User: The target is a MobA-like NTP transferase domain-containing protein from Rhodobacterales.

Target sequence: MRGGDKCLELVGGVPLLRVLVDRAAAIGWDVAVTLRPGSERRQHLDTSTTRVVEVSDADAGMAASFRALSGIEGPLMVCLGDMPEIETADMETLIAAYDGTAPVRATAQDGTPGQPVIFPPGLVAAMARLEGDKGAQGLLKAHPPRLVPLPGQRAITDLDTPEAWSEWRARTGIRN

Starting binder: MSEFNLSVKEFKEKKREEPESVFPVLAVVRDASGEPLSYKVVKIFAESLEEAKKLLEENGLELVRDLNGSFFAIIS

Predicted starting complex, target first:
Amino acid sequence: MRGGDKCLELVGGVPLLRVLVDRAAAIGWDVAVTLRPGSERRQHLDTSTTRVVEVSDADAGMAASFRALSGIEGPLMVCLGDMPEIETADMETLIAAYDGTAPVRATAQDGTPGQPVIFPPGLVAAMARLEGDKGAQGLLKAHPPRLVPLPGQRAITDLDTPEAWSEWRARTGIRN
Amino acid sequence: MSEFNLSVKEFKEKKREEPESVFPVLAVVRDASGEPLSYKVVKIFAESLEEAKKLLEENGLELVRDLNGSFFAIIS
Repeated sequence: MRGGDKCLELVGGVPLLRVLVDRAAAIGWDVAVTLRPGSERRQHLDTSTTRVVEVSDADAGMAASFRALSGIEGPLMVCLGDMPEIETADMETLIAAYDGTAPVRATAQDGTPGQPVIFPPGLVAAMARLEGDKGAQGLLKAHPPRLVPLPGQRAITDLDTPEAWSEWRARTGIRN
Repeated sequence: MSEFNLSVKEFKEKKREEPESVFPVLAVVRDASGEPLSYKVVKIFAESLEEAKKLLEENGLELVRDLNGSFFAIIS
């Protein structure tokens, strides 16, 4: 965990990154994954069906990943690779709320903003100019999203540490 | 229940392969009063968007939006 890769932690025997790719693929949208060059995460992807977007800056903050995605010409839903509770049905809920004009952003049940987020094509193009470690926060501030509550804490539950994973497994009963 | 069952005549006579296009769409199931019961994202194999719409209707679904060109990205 601290020496391992949180995106490759097992969820029911499958690396989390692959679980998320499969959930996303089920919605019928094309799937992309950002990776740094040489990432061992690549070997867990089927690159015939999943587009790899390489982020060449080794010190990349979140903005570098968004900049690398700016070449995508359609609407874009974005999620971090360490969020095991985001399900296909949650993605479909956001798609149903997206009307093509404003971004759509998932929230926790109490309204705390989280992920995923859908960006209209014009805002995807604007990602080319993002800088720093704030990701797309400036875009969402300038273009307020429609907020869509998801159940519980799934929209804000990212598992960054071995302790967070252990606690999550104990709470949910989901085995590695 | 396969899309190929609905296109069997064309599949057998003209093409021995799948239909030319896949249409990713948002569809809705409605109740008797016309209210949305559920939304689904569906991949439809059809010759056109118009034919995809007809196939959805035959299965109790209404096409809401064409999702062609849409991406889901995982930042990893």

All structures and binding effects here are computed, not measured.

Binder Ile74 touches the target's Leu17, Leu20, Val21 and Val33. Is I74K predicted to improve on the start?

Expert: No, a step backward, and the model cannot place the binder reliably. Burying a charge among these hydrophobic side chains is probably too costly.

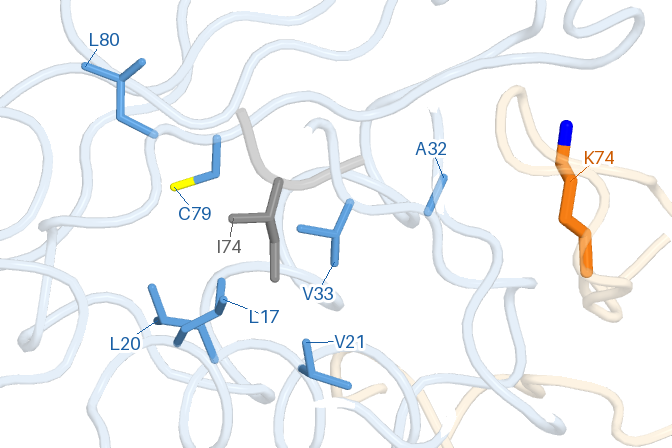
I74K overlaid on the starting pose near Leu17, Leu20 and Val21, with the old side chain gray, the new one orange and target residues blue. Throughout, dashed lines are the polar contacts of just the one model drawn; the text goes by what most predictions agree on, which may be fewer bonds.

User: Binder Tyr39 touches target Ala96, Lys40 grazes Glu92, Ser70 meets Trp29, and Phe72 contacts Ala24, Met77 and Met91. True or false: Y39F+K40M+S70G+F72E costs predicted binding.

Expert: True, binding is lost, and the modelled placement is uncertain. Glutamate in Phe72's oily surroundings is the likeliest cause, though it isn't tested alone.

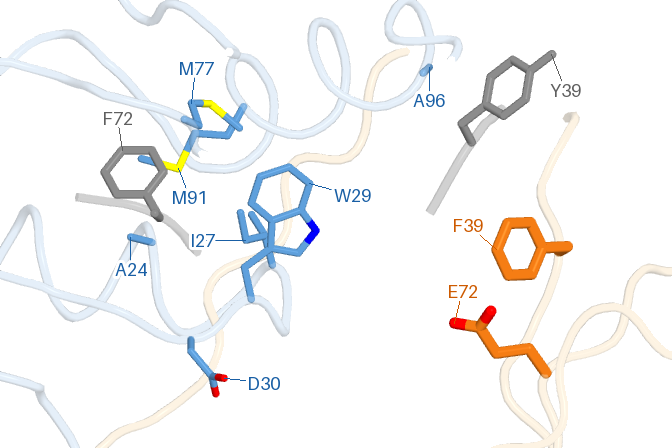
F72E and Y39F overlaid near target Ala24, Met77 and Ala96.

User: Binder Glu18 has no stable contact, Leu26 touches target Ile95 and Ala96, Ser70 meets Trp29, and Phe71 contacts Asp30, Ala32, Arg51 and Ile72. Is E18N+L26I+S70L+F71Y a predicted upgrade?

Expert: Yes, and it becomes the incumbent, the design carried forward. Ile26 keeps the same partners, Leu70 adds target Pro75 but loses a backbone hydrogen bond to Asp30, and Tyr71 trades Ala32 and Arg51 for Gly74. Extra nonpolar contact may help, but credit can't be divided.

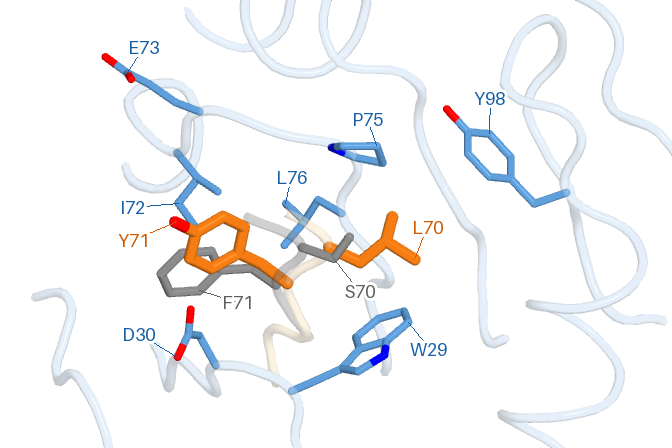
F71Y and S70L beside target Trp29, Asp30, Ile72 and Pro75.

User: Binder Leu37 and Asn68 make no lasting target contact. Quick check on L37V+N68V: predicted gain, loss or wash?

Expert: Gain, so both mutations stay. Val68 only brushes target Trp29, while binder Arg65 adds a hydrogen bond to Ala96's backbone. The benefit may be indirect.

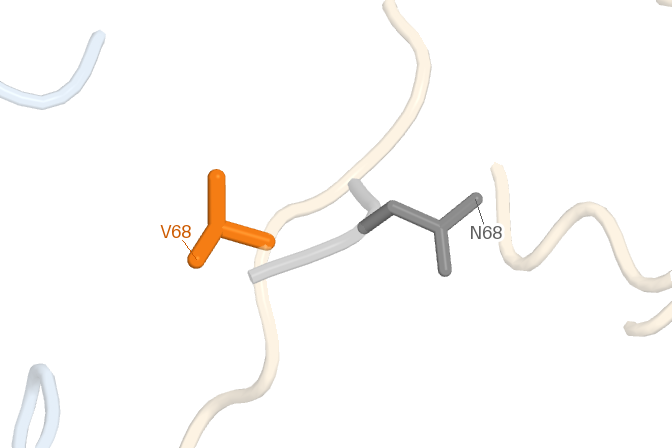
N68V in overlay, with no target residue near enough to draw.

User: Binder Val41 lies against target Ile27 and Trp29. Is V41Y expected to beat the incumbent?

Expert: No, a large step backward. Tyr41 hydrogen-bonds to target Ile27's backbone but leaves Trp29, and binder Tyr39 loses Ala96. The ring probably crowds a spot suited to valine.

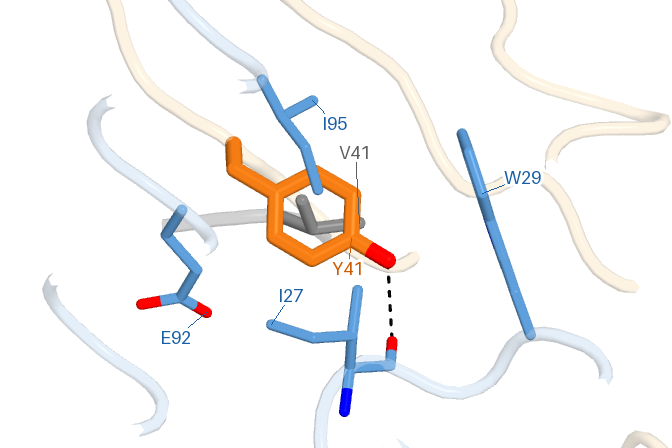
V41Y among target Ile27, Trp29, Glu92 and Ile95.

User: Binder Asp66 has no consistent target partner. True or false: D66V weakens predicted binding.

Expert: False; it gains a great deal and becomes the incumbent. Val66 has no partner either, so contacts don't explain this. Valine favors strands and might steady the one it occupies.

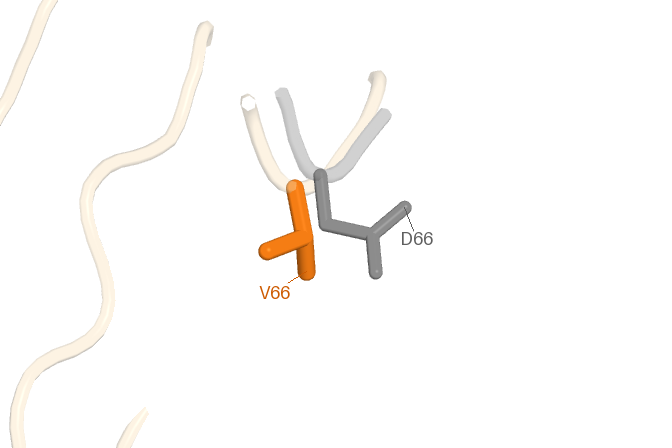
D66V, with no target residue close enough to show.

User: Binder Tyr39 touches target Ala96, Val41 meets Ile27 and Trp29, Arg65 hydrogen-bonds to the backbone around Ala96, and Ser76 bonds to Thr34 and Arg41. Is Y39K+V41R+R65L+S76Y an upgrade in the model?

Expert: No, a severe downgrade, without a dependable binding arrangement. Leucine cannot supply Arg65's side-chain hydrogen bonds, and positions 41 and 76 grow much larger; any of these could contribute.

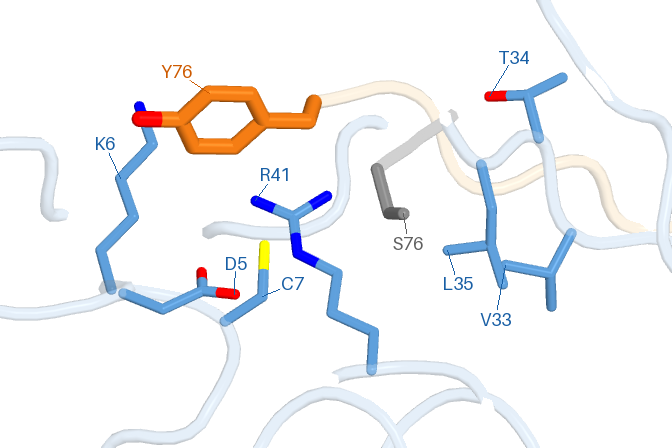
S76Y near target Lys6, Thr34 and Arg41.

User: Binder Leu67 contacts target Trp29 and Ile95, Ala73 touches Leu69 and Leu76, and Ser76 bonds to Thr34 and Arg41. L67G+A73S+S76L: computed gain, loss or wash?

Expert: A heavy loss, with the binder's position unresolved. Putting a polar group between leucines and a greasy one at a polar site may both hurt.

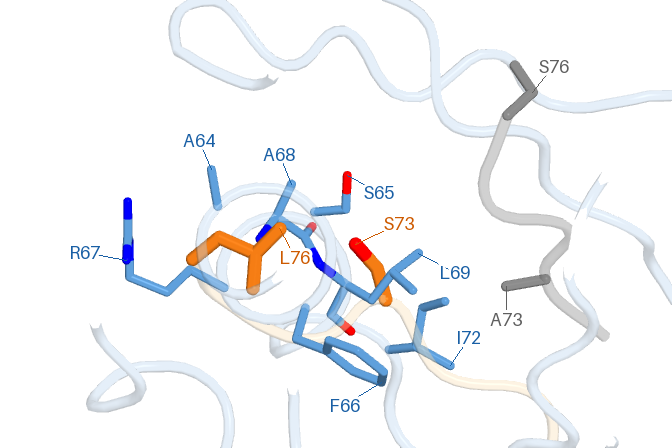
A73S and S76L overlaid near target Ser65, Phe66 and Leu69.

User: Binder Tyr39 rests on target Ala96, Val41 on Ile27, Trp29 and Glu92, and Leu70 on Pro75, Leu76 and Ile95. Is Y39R+V41L+L70Y a predicted improvement?

Expert: No, it falls far behind. Arg39 only skims Ala96, Leu41 loses Trp29, and Tyr70 shifts to Trp29, Pro75 and Tyr98. Binder Ile26 also loses Ala96, suggesting the larger residues disturb the fit.

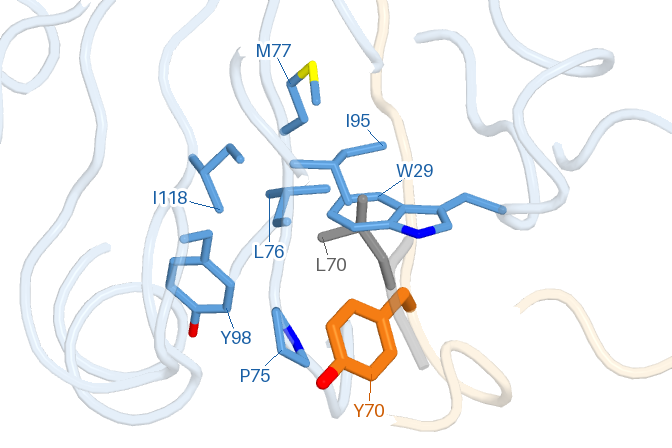
L70Y beside target Trp29, Pro75 and Tyr98.

User: Binder Phe11 covers target Gly28 and Trp29, while Phe72 contacts Ala24, Ile27, Trp29, Val31 and Met77. True or false: F11L+F72A costs modelled binding.

Expert: True, and a lot of it. Leu11 hardly reaches Gly28, and Ala72 keeps only its backbone bonds to Asp30 and Ala32. Strand pairing apparently cannot make up for the missing rings.

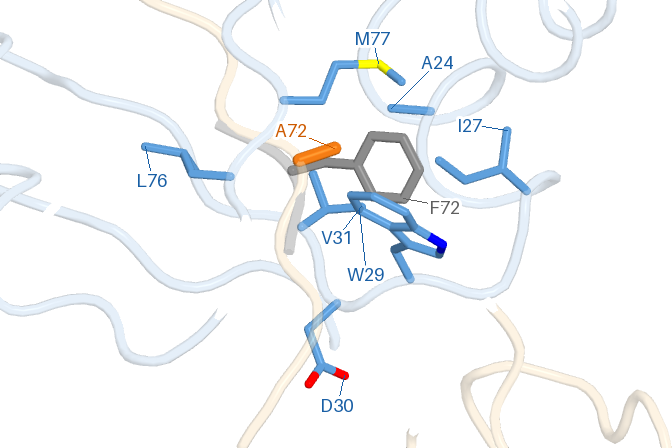
F72A near target Ala24, Ile27, Val31 and Met77.

User: Binder Tyr39 still touches target Ala96, Leu70 meets Pro75, Leu76 and Ile95, and Ser76 bonds to Thr34 and Arg41. Is Y39H+L70F+S76R an expected upgrade?

Expert: No, a major downgrade. His39 keeps Ala96, Phe70 spreads to Trp29, Tyr98 and Ile118, and Arg76 forms salt bridges with Asp82, Asp158 and Asp160. However, Arg76 abandons Thr34 and approaches the target's positive Lys6, which may outweigh those additions.

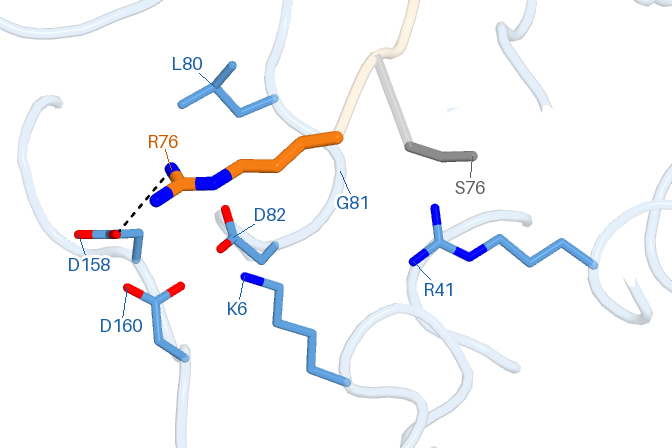
S76R among target Lys6, Asp82, Asp158 and Asp160.

User: Binder Ile26 sits against target Glu92, Ile95 and Ala96. I26W: predicted gain, loss or wash?

Expert: A large loss, and no trustworthy complex emerges. This helix surface accommodates leucine or isoleucine but probably leaves too little room for tryptophan.

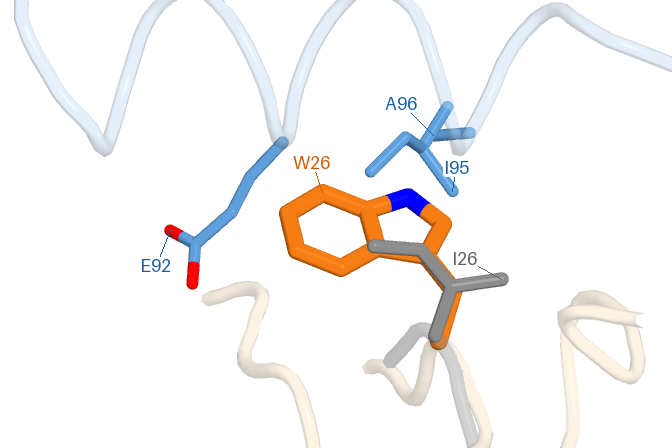
I26W beside target Glu92, Ile95 and Ala96.

User: Binder Ala73 touches target Leu69 and Leu76, and Ile75 contacts Met62, Ser65, Phe66, Leu69 and Val78. Does A73Y+I75L improve on the incumbent in the predictions?

Expert: No, a step backward. Tyr73 adds contacts, including a hydrogen bond to Thr34, but Leu75's side chain meets only Met62 and Leu80. The ring may be displacing it from its pocket.

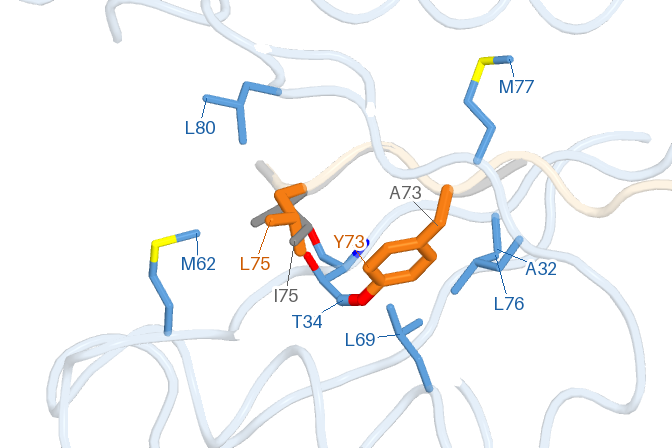
A73Y and I75L near target Thr34, Met62, Leu69 and Leu80.

User: Binder Ser33 has no steady partner, Leu67 touches target Trp29 and Ile95, and Ile75 occupies the pocket by Met62 and Phe66. True or false: S33D+L67A+I75M reduces predicted binding.

Expert: False; it gains binding and is the new incumbent. Asp33 stays clear, Ala67 keeps Trp29, and Met75 retains isoleucine's partners while adding Leu80. Binder Val68 now reaches target Tyr98 and Asp99. Flexible methionine may fill the pocket better, though its effect isn't isolated.

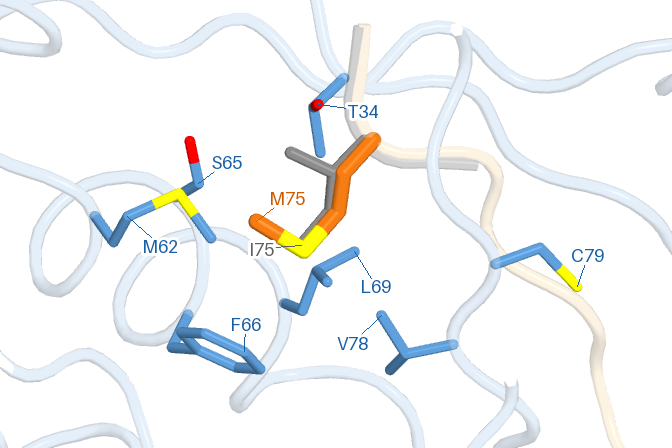
I75M among target Met62, Phe66, Leu69 and Val78.

User: Binder Leu70 touches target Trp29, Pro75 and Ile118, Phe72 nestles by Ala24 and Met77, and Ile74 by Leu17 and Val21. Is L70E+F72E+I74G a computed upgrade?

Expert: No, a steep downgrade, with no reliable placement. Adding charges and deleting a side chain likely strips away the strand's hydrophobic grip.

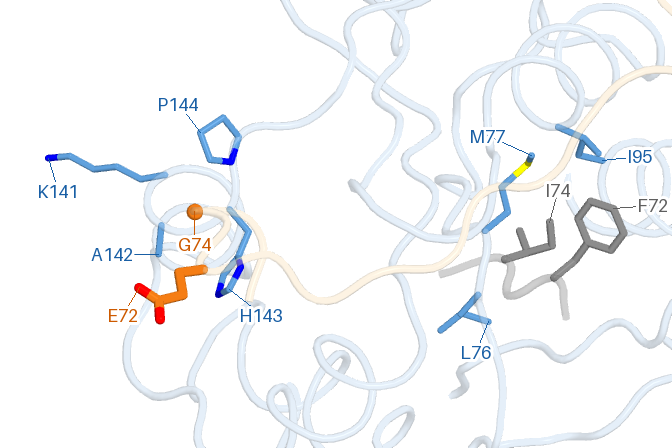
F72E and I74G overlaid near target Leu76, Met77 and Ile95.

User: Binder Lys40 forms a salt bridge with target Glu92, Phe72 fills its hydrophobic pocket, and Ala73 touches Leu69 and Leu76. K40S+F72Y+A73L: expected gain, loss or wash?

Expert: A big loss. The salt bridge disappears, Tyr72 makes only glancing contacts, and Leu73 moves to target Val33. Both lose their backbone pairing, suggesting that the added bulk or hydroxyl unseats the strand.

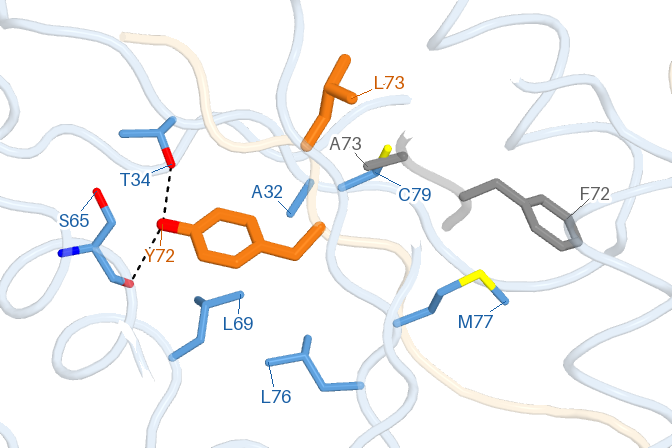
F72Y and A73L in overlay near target Ala32, Leu69 and Met77.

User: Binder Val41 touches target Ile27 and Ile95, and its backbone bonds to Glu92. Is V41W predicted to improve on the incumbent?

Expert: No, it is far worse. Trp41 reaches Trp29, Pro75 and Tyr98 but gives up Ile27 and Glu92, while binder Ile26 loses Ile95 and Ala96. As with tyrosine, bulk seems to shift the binder.

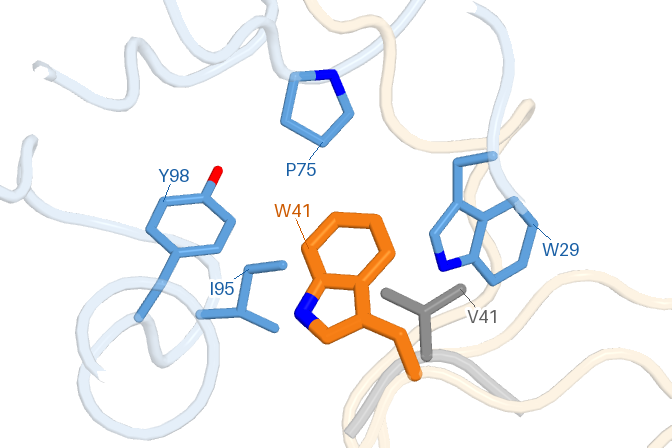
V41W in overlay beside target Trp29, Pro75, Ile95 and Tyr98.

User: Which design is best overall?

Expert: The one carrying E18N+L26I+S33D+L37V+D66V+L67A+N68V+S70L+F71Y+I75M. It is predicted to bind far better than the start, with a confidently modelled interface.

Its sequence: MSEFNLSVKEFKEKKRENPESVFPVIAVVRDADGEPVSYKVVKIFAESLEEAKKLLEENGLELVRVAVGLYFAIMS

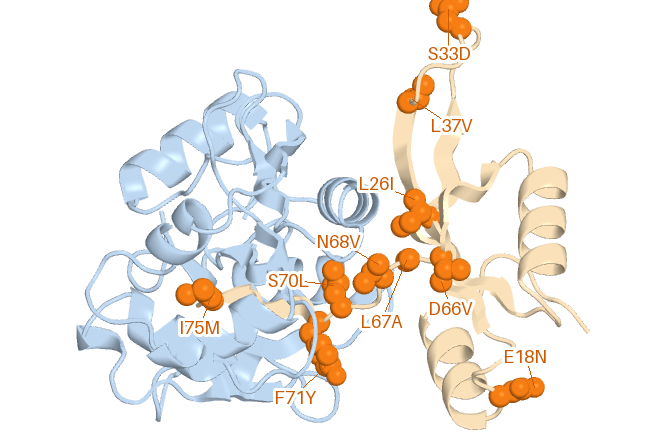
The final complex, with the target pale blue, the binder pale orange and mutated side chains as orange spheres.

User: What does this target want from a binder?

Expert: The predictions favor a strand at binder positions 71–75 that pairs with target backbone on both sides, along Asp30–Thr34 and Pro75–Gly81. It carries an aromatic residue at 71, phenylalanine at 72, small alanine at 73, isoleucine at 74 and methionine or isoleucine at 75. Ser76 ends it with hydrogen bonds to target Thr34 and Arg41.

Alongside, binder Phe11 and Leu70 cover target Trp29, and compact Ile26 and Val41 fit against Ile95. Binder Tyr39 and Arg65 hold target Ala96, and Lys40 pairs with Glu92. Valine is favored at 66 despite making no contact.

The predictions most clearly disfavor lysine at 74 and large rings at 26 or 41. Variants replacing Phe72, Ala73 or Ser76 also all fare worse, though always with other mutations present. New contacts seem to help little when they displace the existing fit.